# Mutating a nanobody against NrdI

The target is NrdI, a class Ib ribonucleotide reductase protein from Mycoplasmatota.

Target sequence: MLIVYDSLTGQTKRFASNLGFPSVHIKLYEYTHDKPILLVTRSINFGDIPQTTKTFLDQYHNLVVGVAVSGNKNWGENFGKAGEKIEALYQIPLILKFEGSGFISDRLLVKDWLIKKIGKEE

Starting nanobody, numbered sequentially: QLQLVESGGGLVQAGGSMRLSCAASRNIEFSGVGWHRQAPGKQRELVAKIADGRTTYADSVKGRFTISRDNTKNTVYLQMNSLKVEDTAVYYCAALSFRSLEFYWGQGTQVTVSS

In silico complex, binder last:
């Protein structure tokens, strides 16, 4: 599995780098057909999908197995809304919303999500 | 390892129908499974998938194509109706394994739609 992250200030990069899988910036991604992608992206404009993320998903959404999205809780109902838009537009599961570079508990939620998926295959 | 083998491709006239089959070497009930296609000079694109009990279709095939699965035979199907010349491609079966964190692909089957 490859973590692809869309990061402006390094915060989503930091979240992605601590998930325990190889990670790459979204602009440096090189297509492979056999590696599932976990997308870590950010919200803009009170819940919009960044254009860099949208361009990537238009081309590669078939390889993306889940998304984690950063947001700002000061946006209220718009907190991490880009993740909901991605789920609706591309049918990609929204794993979680987090703030900044995320907490250890946020990264554990991603791990728990993966463990549940593996358990269903057993 | 998971092995996937497609069958059912061939030549068909526009407006016709065709059914593709994909036999898996083991149980795929809880795997994400789907059909993709690749026309000459283009990247593979998603056609249809089954994941988490939900089906998803590319806009270009909605209402014409139906994905289904028979878990007793470890087989995934693609029923293609009202075929168009634009549907001409190599069709690939794919399965996602969370246990291995890999996509597995079949060899592909050619579908050619003639006018």
């Amino acid at each position: 599995m490859l973590i692809v992250y869309d990061s402006l200030t390094g915060q989503t990069k930091r979240f992605a780098s601590n998930l325990g899988f190889p990670s790459v910036h979204i602009k440096l991604y090189e297509y492979t057909h056999d590696k599932p992608i976990l997308l870590v992206t950010r919200s803009i404009n009170f819940g919009d999908i960044p254009q860099t993320t949208k361009t990537f998903l238009d081309q590669y959404h078939n390889l993306v197995v889940g998304v984690a999205v950063s947001g700002n809780k000061n946006w209220g109902e718009n907190f991490g809304k880009a993740g909901e838009k991605i789920e609706a537009l591309y049918q990609i599961p929204l794993i979680l919303k987090f703030e900044g570079s995320g907490f250890i508990s946020d990264r554990l939620l991603v791990k728990d999500w993966l463990i549940k998926k593996i358990g269903k295959e057993e | 390892q998971l092995q996937l083998v497609e069958s059912g491709g061939g030549l068909v006239q526009a407006g016709g129908s065709m059914r593709l089959s994909c036999a898996a070497s083991r149980n795929i009930e809880f795997s994400g499974v789907g059909w993709h296609r690749q026309a000459p000079g283009k990247q593979r694109e998603l056609v249809a998938k089954i994941a988490d009990g939900r089906t998803t279709y590319a806009d270009s095939v909605k209402g014409r194509f139906t994905i289904s699965r028979d878990n007793t035979k470890n087989t995934v199907y693609l029923q293609m109706n009202s075929l168009k010349v634009e549907d001409t491609a190599v069709y690939y079966c794919a399965a996602l394994s969370f246990r291995s964190l890999e996509f597995y692909w079949g060899q592909g089957t050619q579908v050619t739609v003639s006018s």

All structures and binding outcomes here are computer predictions, not measurements.

## Trial 1

Suppose the starting binder, our first baseline, carries R99N, L101I and E102D. Does it become a poorer binder?

Prediction: Yes, far poorer. In the baseline's CDR3, R99 and E102 form salt bridges with target E122 and K35, while L101 rests against target M1 and F21. The variant cannot be placed reliably, and no single mutation can be blamed.

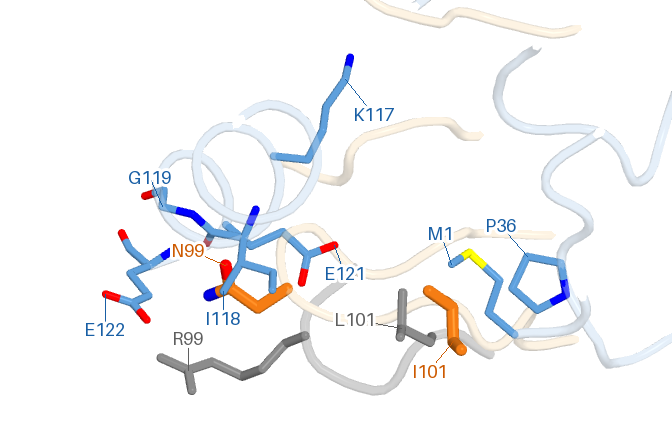
L101I and R99N are overlaid on the baseline pose, old side chains gray and new ones orange, with target residues including M1, E121 and E122 in blue. The close-ups each come from a single predicted structure, whose polar contacts are dashed; the discussion ignores those that don't recur across predictions.

## Trial 2

Is the F98V variant a weaker or stronger partner for the target?

Prediction: Much weaker, it appears. F98 in CDR3 lies against W113, L114, K117 and I118 on a target helix. The variant has no dependable pose, but valine is probably too small to cover that largely nonpolar surface.

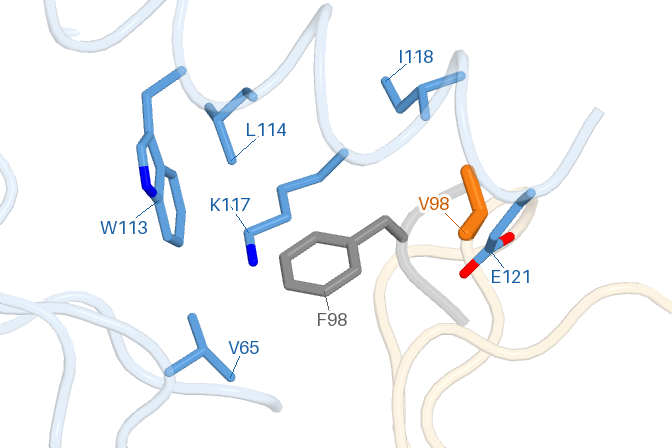
F98V is overlaid on the baseline pose beside target W113, L114, K117 and I118.

## Trial 3

If we swap in F30T, R54G and L101N, does the binder hold on any differently?

Prediction: Yes, it loses much of its hold. In the baseline, F30 in CDR1 leans on target K120, L101 meets target M1 and F21, and R54 in CDR2 has no consistent partner. Losing hydrophobic packing is a plausible cause, though the variant's placement is uncertain and the mutations cannot be separated.

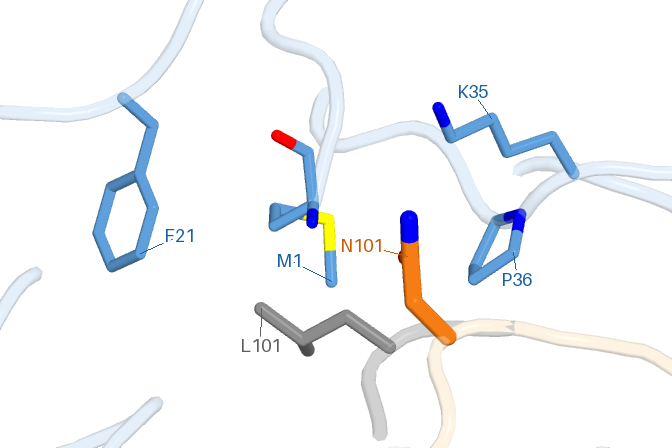
L101N is shown with target M1, F21, K35 and P36.

## Trial 4

Does the E102R variant still hold onto the target as well as before?

Prediction: Yes, and even better. Binder E102 pairs with target K35 but also sits near the negatively charged D34. Arginine only grazes target D34 and P36, so the gain may come from relieving repulsion. E102R joins the baseline.

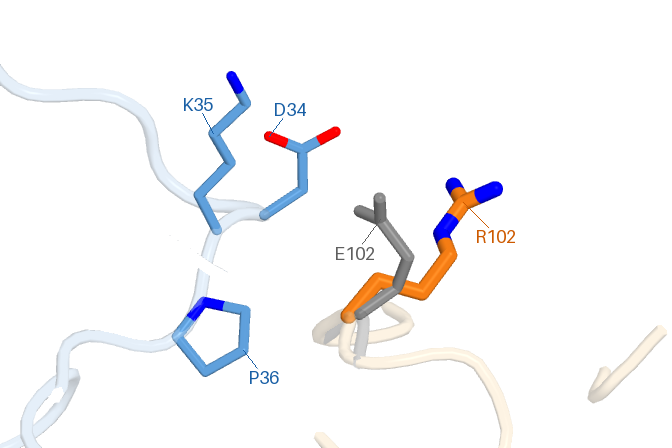
E102R is shown with target D34, K35 and P36.

## Trial 5

Suppose F103Y is present. Does the nanobody become a poorer binder?

Prediction: Yes, a poorer one. F103 in CDR3 nestles among target D34, K35, P36, L63 and V65, bonding backbone to backbone with D34. Tyrosine keeps most of this and hydrogen-bonds to the target's N62 backbone, but loses V65. Accommodating its hydroxyl may cost more than the bond repays.

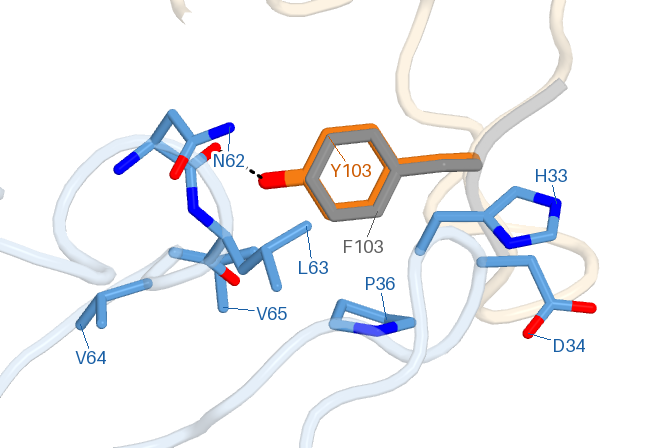
F103Y is shown with target D34, P36, N62, L63 and V65.

## Trial 6

Is the variant with T56Y and R99S a weaker or stronger partner?

Prediction: Stronger, it appears. In CDR2, T56 touches target Q91, and the larger tyrosine also reaches target H61. In CDR3, R99 by now offers only a backbone hydrogen bond to target E121; serine keeps it and bonds through its hydroxyl too. Either mutation could be responsible, and both carry forward.

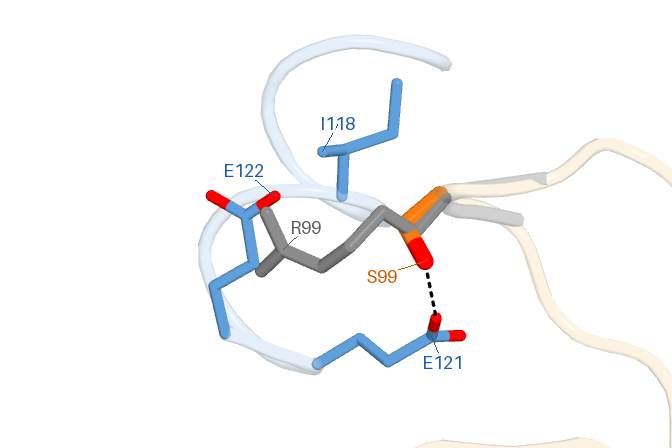
R99S is shown with target I118, E121 and E122.

## Trial 7

If we swap in S97D, does the binder's grip change?

Prediction: Yes, it loosens greatly. S97 in CDR3 hydrogen-bonds to target E121. No trustworthy pose emerges for the variant, but aspartate presumably replaces that bond with repulsion between negative charges.

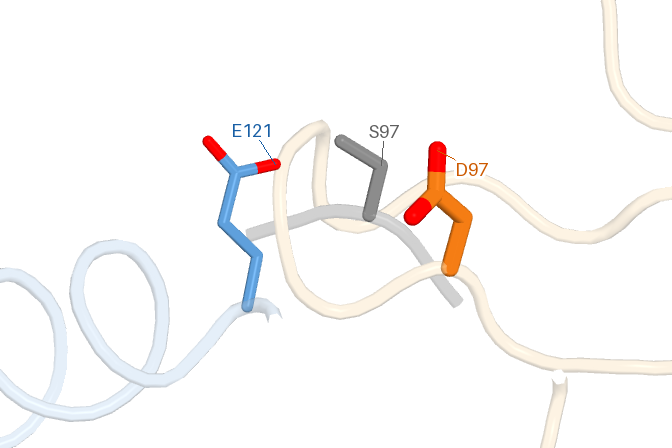
S97D is shown with target E121.

## Trial 8

Does the F103W variant hold on as well as the baseline?

Prediction: Yes, and better still. Tryptophan preserves phenylalanine's contacts with target D34, P36, L63 and V65 and adds a hydrogen bond to the L63 backbone. Binder framework residue L46 also comes against target H61. The indole ring seems to supply a donor without sacrificing packing. F103W enters the baseline.

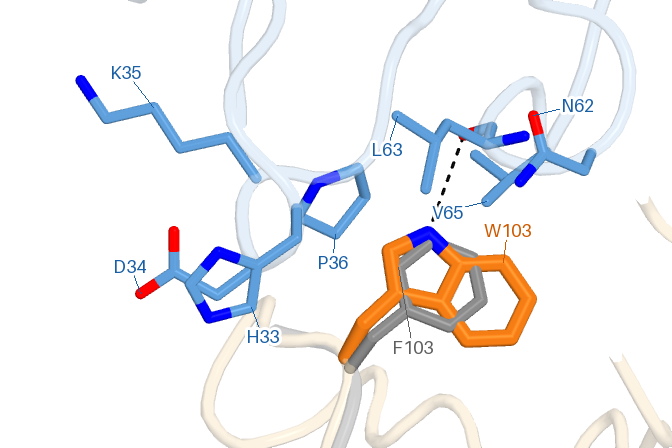
F103W is shown with target D34, P36, L63 and V65.

## Trial 9

Suppose we introduce R54I. Is the result a poorer binder?

Prediction: Yes, poorer. In this baseline, R54 in CDR2 forms a salt bridge with target E87, whereas isoleucine merely brushes target Q91. Trading a charge pair for a hydrophobic group with little to bury against may explain the loss.

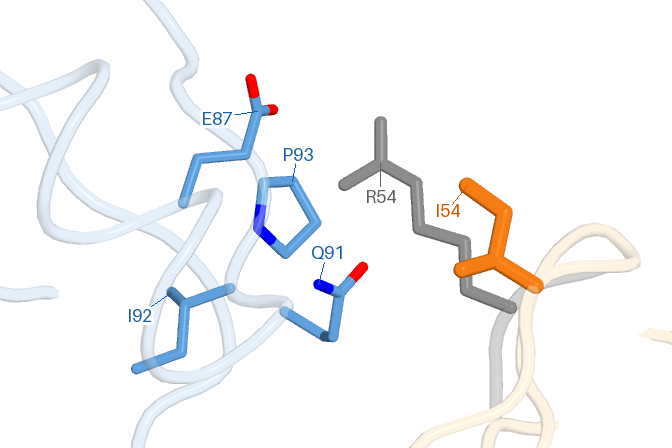
R54I is shown with target E87 and Q91.

## Trial 10

Do S31L, G32P and R54S together make a weaker or stronger partner?

Prediction: A stronger one, it appears. In CDR1, leucine settles against target E121, which S31 only skims. Binder position 32 has no lasting contact either way, though proline might stiffen the loop. Binder S54 gives up the bridge to target E87, and binder H36 loses its hydrogen bond to target N62, so neither seems essential in this combination. All three mutations carry forward, their separate contributions unknown.

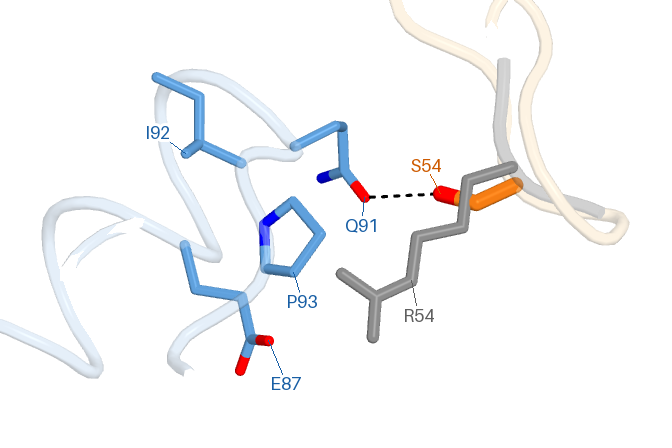
R54S is shown with target E87 and Q91.

## Trial 11

If we swap in R102E, does the binder hold the target any differently?

Prediction: Yes, its hold weakens. Binder R102 now forms a salt bridge with target D34, while glutamate hardly reaches target P36. Neighbouring binder W103 loses its hydrogen bonds to target D34 and L63 and its packing on V65. Although binder R44 and W105 pick up contacts with target D34, an acid at 102 again appears to suit this spot poorly.

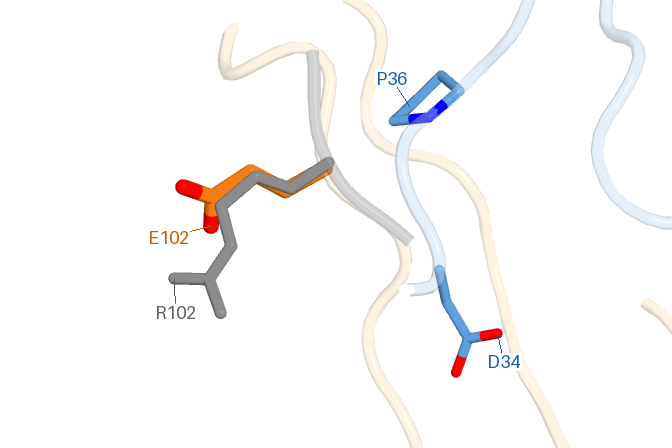
R102E is shown with target D34 and P36.

## Trial 12

With T55I and S99F, does the binder still hold on as well?

Prediction: Yes, about as well. Either residue at CDR2 position 55 only grazes target Q91. Binder F99 keeps the backbone bond to target E121 and exchanges serine's side-chain bond for packing on E122, while binder Q43 gains a bond to the target's Q59 backbone. These changes may cancel, and the baseline stays.

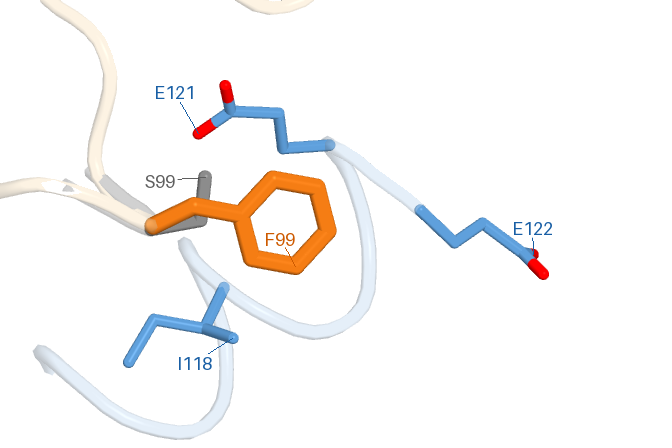
S99F is shown with target I118, E121 and E122.

## Trial 13

Suppose the binder carries F30Y. Does it bind more poorly?

Prediction: No, about as well as before. Both rings lie against target K120, and the hydroxyl finds no evident partner. The baseline keeps F30.

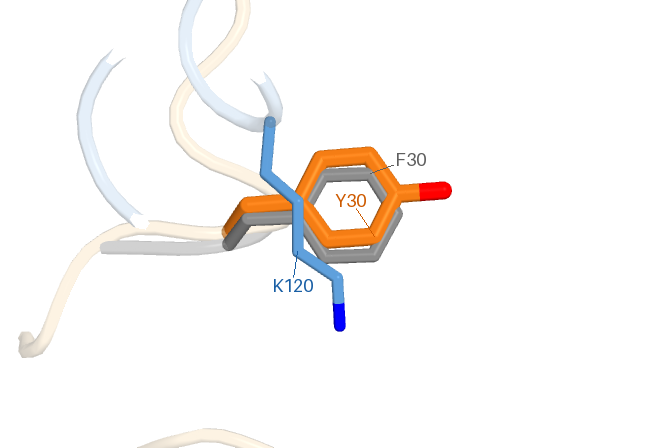
F30Y is shown with target K120.

## Trial 14

Is the T55Y variant a weaker or stronger partner?

Prediction: Apparently neither. Tyrosine, like threonine, scarcely meets target Q91, suggesting that this position is peripheral. T55 stays.

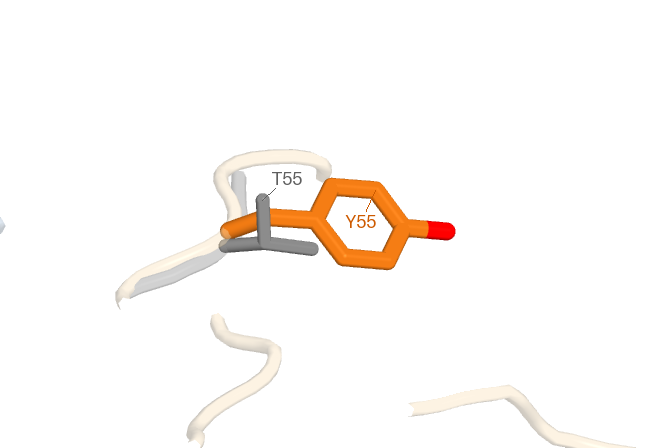
T55Y is shown with no target residue near enough to draw.

## Trial 15

If we swap in F30E, L101Y and W103E, does the hold change?

Prediction: Yes, it weakens sharply. Binder E30 still leans on target K120. Binder Y101 keeps target M1 but leaves F21 and L114 for D34 and K35. Binder E103 trades all of tryptophan's contacts for a hydrogen bond to target Y31, and framework packing on target H61 and N62 disappears. Despite some new contacts elsewhere, lost nonpolar packing probably dominates, though no mutation is isolated.

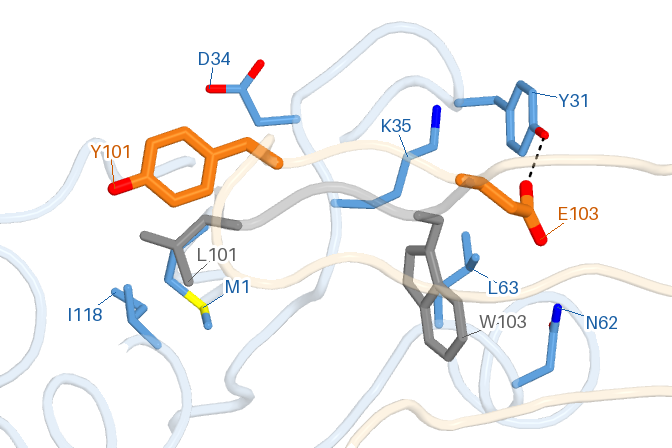
W103E and L101Y are shown with target M1, Y31, D34, K35 and L63.

## Trial 16

Does the W103H variant still hold on as well as before?

Prediction: No, far less well. Histidine touches target P36 and bonds to the D34 backbone, but lacks tryptophan's contacts with target L63 and V65. Binder H36, L46 and K49 also lose packing. This smaller, more polar ring probably underfills the site.

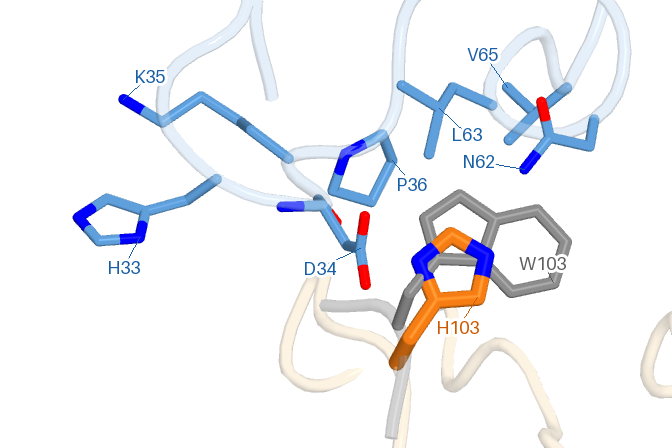
W103H is shown with target D34, P36, L63 and V65.

## What the predictions favor

The best design carries S31L, G32P, R54S, T56Y, R99S, E102R and F103W. Its interface is modelled with confidence, and it is predicted to bind far better than the start.

Final sequence: QLQLVESGGGLVQAGGSMRLSCAASRNIEFLPVGWHRQAPGKQRELVAKIADGSTYYADSVKGRFTISRDNTKNTVYLQMNSLKVEDTAVYYCAALSFSSLRWYWGQGTQVTVSS

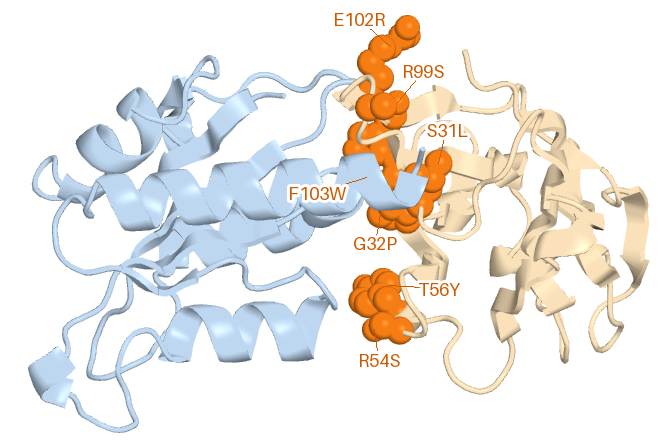
The final complex shows the target in pale blue, the binder in pale orange and the mutated side chains as orange spheres.

CDR3 carries most of the modelled interface. The predictions favor phenylalanine at 98 against the target helix bearing W113 and I118, and tryptophan at 103 against target P36, L63 and V65. Leucine at 101 covers target M1, F21 and L114, although it is never mutated alone. Around this hydrophobic core, they favor serine at 97 to bond with target E121 and arginine at 102 beside target D34.

Binder Y56 and S99 belong to one favorable combination, and L31, P32 and S54 to another. Binder position 30 accepts phenylalanine or tyrosine, while 55 and 99 appear tolerant. The predictions argue against acidic residues at 97 or 102, valine at 98, isoleucine at 54, and tyrosine or smaller polar side chains at 103.